The target was a RelE/ParE family toxin from a type II toxin-antitoxin system of Alphaproteobacteria. Its site spanned strands and helices, with hydrophobic side chains and exposed backbone bordered by charged residues.

Target sequence: MATVVFTPAAEREVDDLHAWISQRAGERIADAFVERIVSYCLGFSTFPERGRKRDDLLPGLRTIGFERRVTIAFVIDGDLVSIEGVFYGGRDFERKTSVNE

Starting binder, 91 residues: MLMIFLNHYKKFRDFLKVAIGKVKNRALNADEIREVKKAALKGFRKLQQLFRKVYQDYPELRGEFREILQEINDLYAEFQDLAQAELERLQ

This is the structural model for those sequences.
Amino acid sequence: MATVVFTPAAEREVDDLHAWISQRAGERIADAFVERIVSYCLGFSTFPERGRKRDDLLPGLRTIGFERRVTIAFVIDGDLVSIEGVFYGGRDFERKTSVNE
Amino acid sequence: MLMIFLNHYKKFRDFLKVAIGKVKNRALNADEIREVKKAALKGFRKLQQLFRKVYQDYPELRGEFREILQEINDLYAEFQDLAQAELERLQ
């Protein structure tokens, strides 16, 4: 069983998404959506070898979709599953997991 | 920083255990569940921030820190699953 952690980049992405949804749909909806994302990521503690391998973007990187519009990028590093990014709309993760540096 | 991490861990662990009990006993209405879910998320993210600092600063204790975070991740996931199911039942 692996321990799930979130990088500072993933935390910033979640904050940005929360702010974006809050402005458009209200804080309650944004809170609920972020809670679902975090809970989904915690499920990676079991069967972490899921999603698509994206070694082309970052060695060891995997991506998986959540609720159609979210892409979660993560790395399995020994006993850790590190959530590297949370991307809304599905477009930018291919070019720029840039904040992962 | 170590003591700050350990103190938050202990308080948050106890918060999650109490919250799980309240949800199981159906002691909360929908608005109260949403507020507790929000507080749980806030406490969880705070623990993540403190974990990164102690994990970096005390490499000799990384095993212990991983065990602590794993316990919290499990309690948090259990709480959020139960809370969401109860919230949906109340809809």

The binder's second helix ran from the target's Glu27 and Arg28, past Val38 and Leu42, to Val5 and Leu80. Its third helix lay against the target's Thr3, Val4, Leu42 and Asp79. Every swap was made in the binder, and the residues named as contact partners belong to the target. All structures and binding effects described here were computed, not measured in a laboratory.

## Mutant 1: position 34

The swap p.Arg34Tyr replaced an arginine that lay against the target's Arg28, pairing two positive charges. Predicted affinity rose, and this mutant became the running best. Tyr34 still packed on Arg28, which gained a salt bridge to the binder's own Asp31. The neutral ring probably relieved repulsion while giving the arginine a flat surface to rest on.

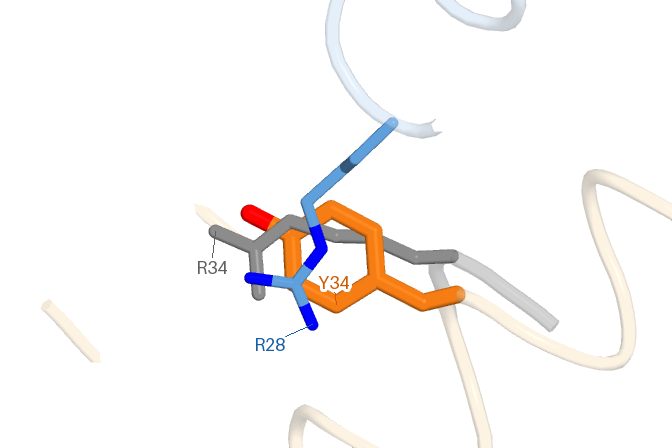
p.Arg34Tyr beside the target's Arg28, with the old side chain gray, the new one orange and target residues blue. Each close-up shows one of several predicted models, with close polar atoms joined by dashes; the description keeps to bonds found in a majority of the models.

## Mutant 2: positions 34 and 70

In p.Tyr34Asp/p.Gln70Glu, the outgoing tyrosine had packed on Arg28, while the glutamine had touched Met1 and hydrogen-bonded to Thr3. The mutant underperformed badly in silico and was dropped. It could not be placed reliably on the target, so its contacts were unknown. Aspartate complements arginine in charge but lacks the ring's packing surface, though this pair alone could not assign blame.

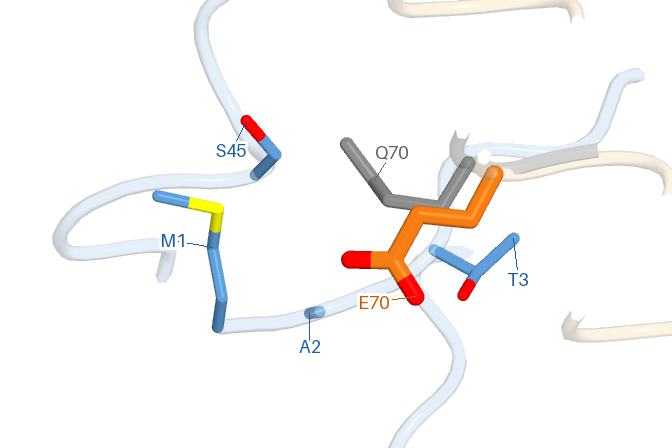
p.Gln70Glu with the target's Met1, Ala2, Thr3 and Ser45.

## Mutant 3: position 76

Tyr76, resting on Val38 and Leu42, was exchanged in p.Tyr76Asn. The mutant was predicted to bind far more weakly and was set aside. No trustworthy complex emerged, but a small polar amide plausibly made a poor cover for those hydrophobic residues.

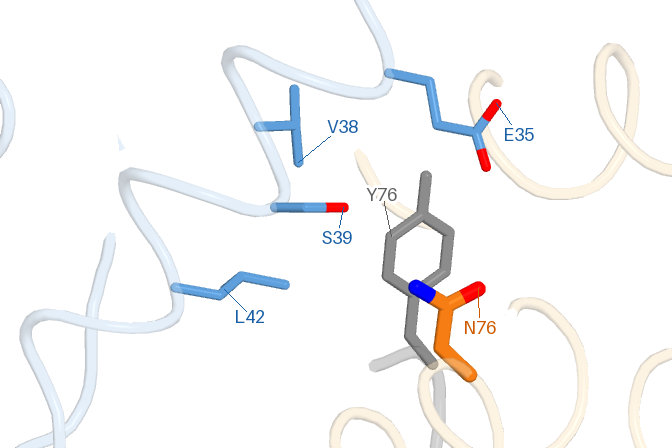
p.Tyr76Asn near the target's Glu35, Val38, Ser39 and Leu42.

## Mutant 4: positions 45 and 69

Next came p.Arg45Ser/p.Leu69Ala. Arg45 had formed salt bridges with Glu11 and Asp15 and a hydrogen bond to the Glu11 backbone, while Leu69 had packed on Thr3. Predicted affinity fell steeply, and neither swap was kept. The binding arrangement was uncertain, and the lost charge, the lost packing or both could have been responsible.

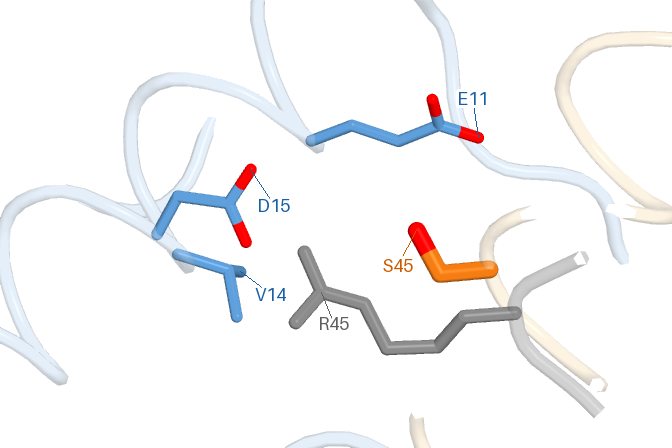
p.Arg45Ser with the target's Glu11, Val14 and Asp15.

## Mutant 5: position 66

The swap p.Arg66Tyr removed an arginine that lay across Asp79 and Leu80 and formed a salt bridge with the former. This mutant underperformed the running best in silico. Tyr66 kept only the Leu80 contact, and the binder's Gln48 lost its hydrogen bond to the Val4 backbone. A neutral ring likely could not replace the charge pairing with Asp79.

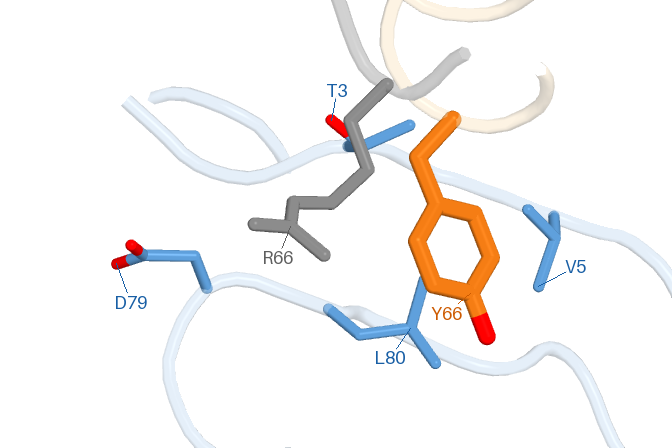
p.Arg66Tyr among the target's Thr3, Val5, Asp79 and Leu80.

## Mutant 6: position 70

With p.Gln70Met, a thioether replaced the amide side chain that touched Met1 and hydrogen-bonded to Thr3. Predicted affinity was essentially unchanged, and the running best stood. Met70 packed on Met1 without the hydrogen bond, suggesting that this bond contributed little.

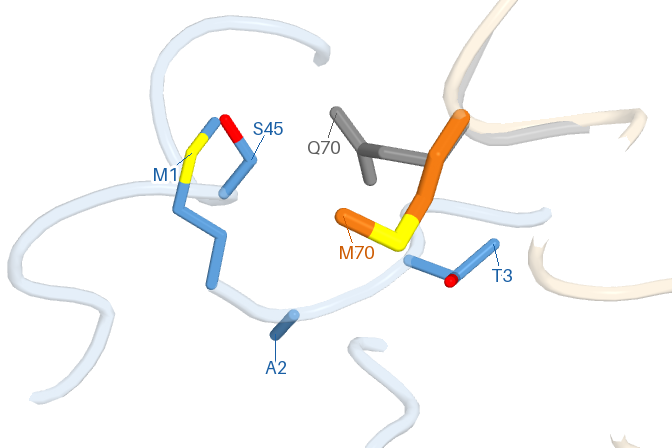
p.Gln70Met alongside the target's Met1, Ala2, Thr3 and Ser45.

## Mutant 7: position 47

Leu47, changed in p.Leu47Gln, had no consistent contact with the target. The mutant was predicted to bind more tightly and became the running best. Gln47 made no lasting contact either. Elsewhere, the binder's Arg52 gained a salt bridge with Glu11, while its Leu41 lost packing on Glu35 and Val38. Any effect was presumably indirect, and the contacts did not clearly explain it.

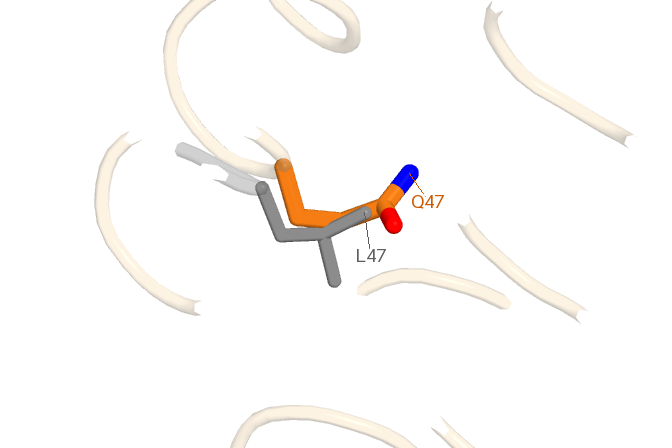
p.Leu47Gln, with no target residue close enough to be drawn.

## Mutant 8: position 70

The swap p.Gln70Glu was tried alone, at a residue then hydrogen-bonded to Thr3. The mutant performed about as well as the running best in silico and was not adopted. Glu70 kept the bond and also packed on Thr3. This tolerance pointed to Asp34 as the likelier problem in mutant 2, although the background now differed at position 47.

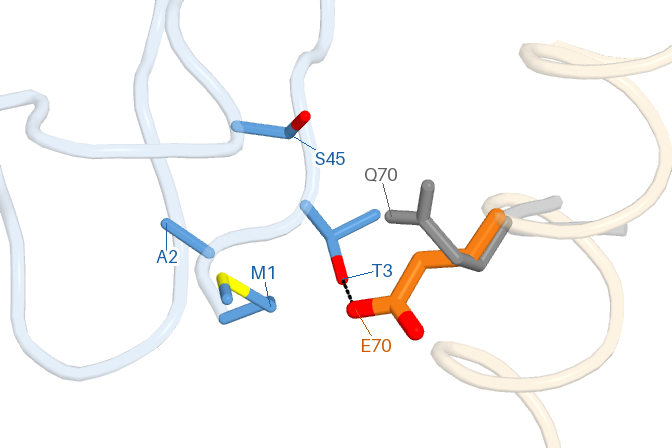
p.Gln70Glu near the target's Met1, Ala2, Thr3 and Ser45.

## Mutant 9: position 45

In p.Arg45Tyr, the departing arginine had held a salt bridge to Asp15. Weaker binding was predicted, so arginine stayed. Tyr45 packed on Glu11 but offered no counter-charge, which this acidic stretch of the target appeared to prefer over bulk alone.

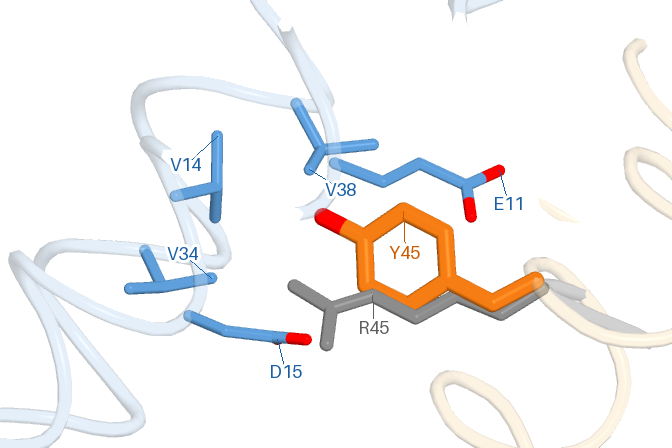
p.Arg45Tyr with the target's Glu11, Val14, Asp15, Val34 and Val38.

## Mutant 10: positions 44 and 45

The pair p.Phe44Asn/p.Arg45Ile altered a phenylalanine nestled against Phe6, Val38 and Leu42, and the arginine paired with Asp15. Predicted affinity fell sharply, and the mutant was discarded. The complex was too uncertain for contacts to be read. A polar group facing a hydrophobic patch and a missing salt bridge were both plausible, inseparable causes.

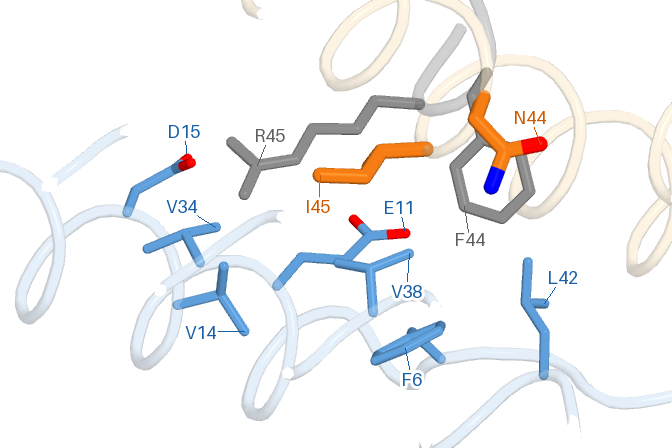
p.Phe44Asn/p.Arg45Ile facing the target's Phe6, Glu11, Asp15, Val38 and Leu42.

## Mutant 11: position 69

The swap p.Leu69Met changed a side chain that packed on Thr3. It outperformed the running best in silico and was carried forward. Met69 touched the same threonine, while the binder's Leu41 gained packing on Val34 and Glu35, and its Phe44 and Gln48 lost contacts with Phe6. Flexible, unbranched methionine may have let the helices settle differently, but the mixed changes gave no firm explanation.

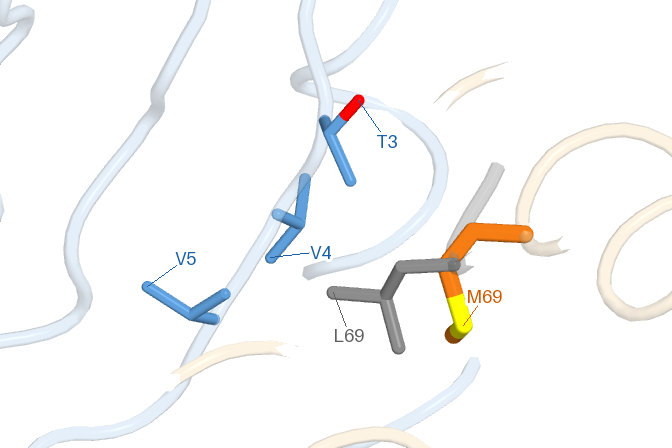
p.Leu69Met beside the target's Thr3, Val4 and Val5.

## Mutant 12: position 38

Lys38 had formed a salt bridge with Glu27 and packed on the target's Asp31 before p.Lys38Pro. Predicted affinity fell, and lysine was retained. Pro38 kept the packing but lost the bridge, and the link between the binder's Asp31 and the target's Arg28 also disappeared. The missing charge probably mattered, and proline can also distort a helix.

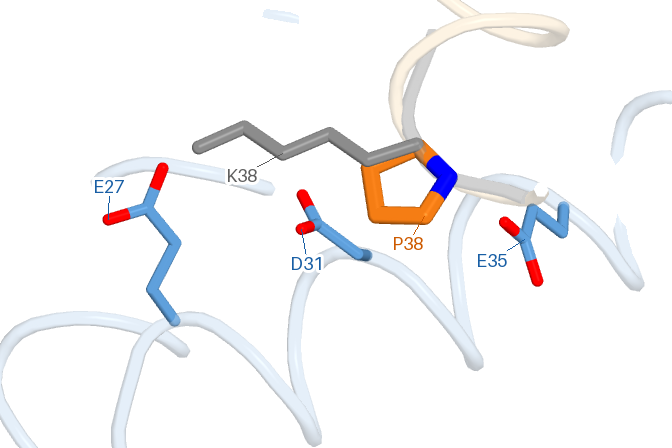
p.Lys38Pro with the target's Glu27, Asp31 and Glu35.

## Mutant 13: positions 66 and 76

Two swaps were combined in p.Arg66His/p.Tyr76Lys. Arg66 had hydrogen-bonded to Thr3 and the Met1 backbone and paired with Asp79, whereas Tyr76 by then only grazed Glu35, Ser39 and Leu42. The mutant was predicted to bind more weakly and was not kept. His66 still reached Thr3 and Asp79 but made no salt bridge, and Lys76 hydrogen-bonded to Ser39. Losing the bridge echoed mutant 5, though either swap could have contributed.

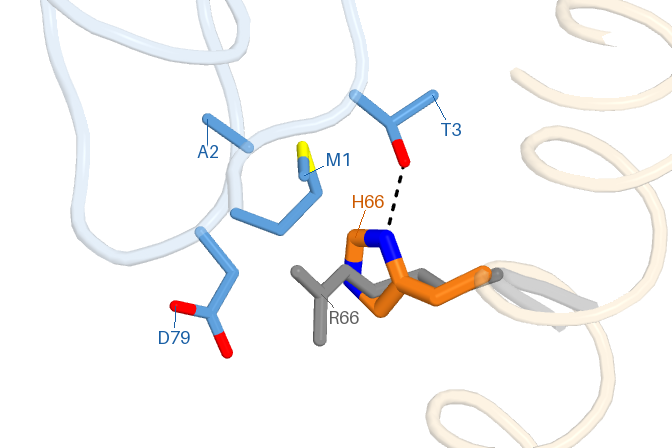
p.Arg66His near the target's Met1, Ala2, Thr3 and Asp79.

## Mutant 14: position 38

With p.Lys38Leu, the lysine that paired with Glu27 and lay on the target's Asp31 gave way to a hydrophobic residue. Far weaker binding was predicted, leaving the running best unchanged. Leu38 retained only the packing, and the binder's Gln49 lost contact with Glu11. Since leucine suits helices well, the lost charge was the likeliest cause shared with the proline mutant.

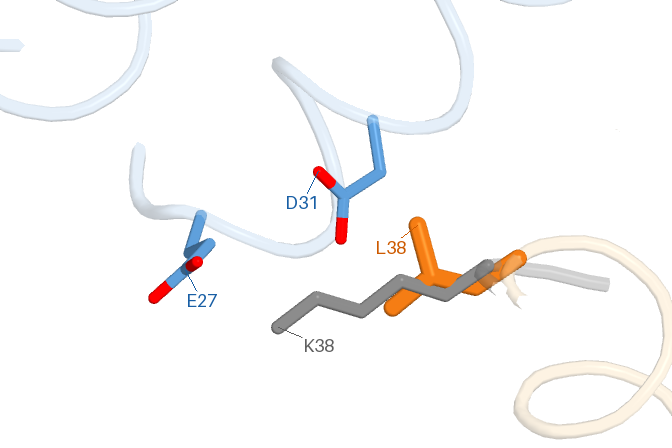
p.Lys38Leu with the target's Glu27 and Asp31.

## Mutant 15: positions 34 and 70

In p.Tyr34Met/p.Gln70Asn, the tyrosine had rested on Arg28 and the glutamine had merely brushed Met1. The mutant underperformed by a wide margin in silico and was dropped. Met34 still packed on Arg28, and Asn70 hydrogen-bonded to Thr3. Earlier tolerance at position 70 cast suspicion on the loss of the aromatic ring, but neither swap was tested alone.

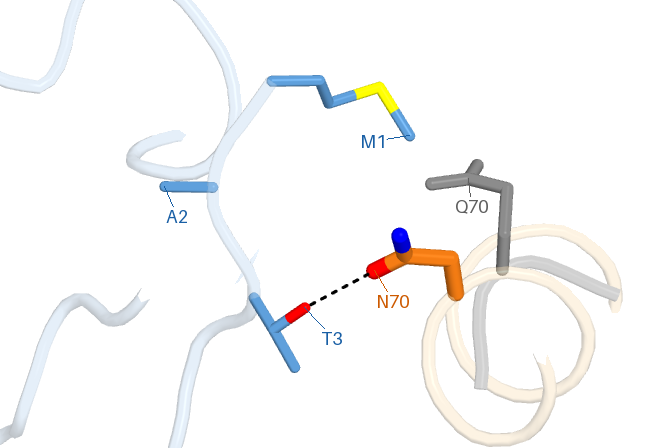
p.Gln70Asn beside the target's Met1, Ala2 and Thr3.

## Mutant 16: position 76

The swap p.Tyr76Thr shortened a residue in only glancing contact with Glu35, Ser39 and Leu42. Predicted affinity fell, so tyrosine remained. Thr76 packed on Leu42, but the binder's Lys38, Leu41 and Arg45 each lost a packing contact. Together with the asparagine result, this suggested that the ring's bulk helped seat the binder even when it scarcely touched the target.

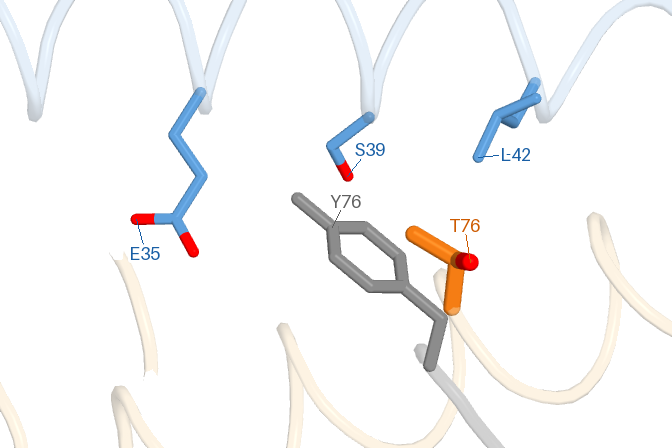
p.Tyr76Thr near the target's Glu35, Ser39 and Leu42.

## Mutant 17: positions 41 and 70

The pair p.Leu41Phe/p.Gln70Ser replaced a leucine lying on Val34, Glu35 and Val38, and a glutamine that just reached Met1. This mutant was predicted to bind more tightly, and both swaps entered the running best. Phe41 packed on Val34 alone, Ser70 hydrogen-bonded to Thr3, and the binder's Phe44 and Gln48 regained packing on Phe6 and Val5, respectively. The larger ring may have improved the fit, but neither swap could be credited separately.

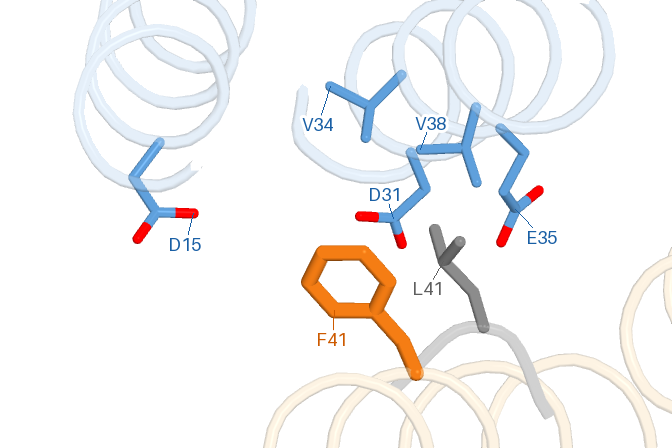
p.Leu41Phe among the target's Asp15, Asp31, Val34, Glu35 and Val38.

## Mutant 18: positions 37 and 48

In p.Lys37Trp/p.Gln48Asn, the lysine had only skimmed Glu35, while the glutamine had packed on Val5 and hydrogen-bonded to the Phe6 backbone. Predicted affinity fell a long way, and neither swap was kept. Trp37 packed on and hydrogen-bonded to Glu35, and Asn48 kept the old contacts and added a bond to Glu11. However, the binder's Arg66 lost its Asp79 bridge and its Met69 left Thr3, so the local gains may have come at the third helix's expense.

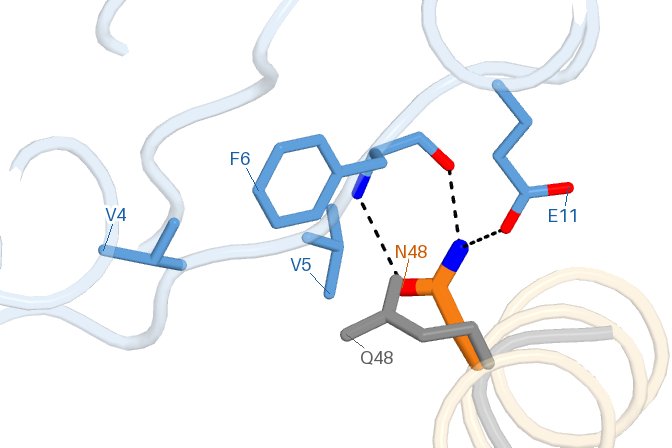
p.Gln48Asn with the target's Val4, Val5, Phe6 and Glu11.

## The overall best design

Mutant 17 was the overall best, carrying p.Arg34Tyr/p.Leu41Phe/p.Leu47Gln/p.Leu69Met/p.Gln70Ser. It was predicted to bind far more tightly than the starting binder, with a confidently modelled interface.

Final sequence: MLMIFLNHYKKFRDFLKVAIGKVKNRALNADEIYEVKKAAFKGFRKQQQLFRKVYQDYPELRGEFREIMSEINDLYAEFQDLAQAELERLQ

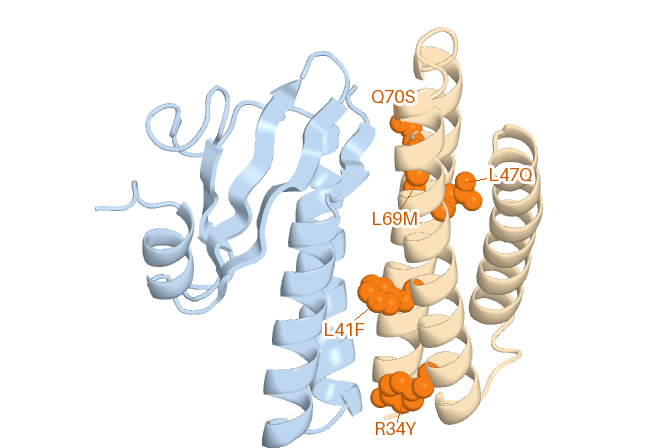
The final complex, with the target pale blue, the binder pale orange and side chains that differ from the start shown as orange spheres.

## What the predictions favored

The predictions favored positive charges facing the target's acidic residues: the binder's Lys38 at Glu27, Arg45 at Asp15 and Arg66 at Asp79. Opposite the target's Arg28, they preferred tyrosine to arginine at position 34, with the binder's Asp31 supplying a salt bridge.

Hydrophobic binder residues filled the space between, with Phe41 on Val34, Phe44 on Phe6 and Leu42, and Phe51 and Tyr55 on Leu80. The binder's Gln48, Arg52 and Asn73 hydrogen-bonded to the target's backbone at Phe6 or Val4. Most of these roles rested on modelled contacts rather than single swaps. Methionine was preferred to leucine at position 69, as was glutamine at 47, and position 70 tolerated several chemistries.

The predictions disfavored removing the charge at 38, 45 or 66, shrinking Tyr76 and, less certainly, giving up the rings at 34 or 44. Extra contacts at a swapped residue were no guarantee of tighter predicted binding, as they could coincide with losses elsewhere.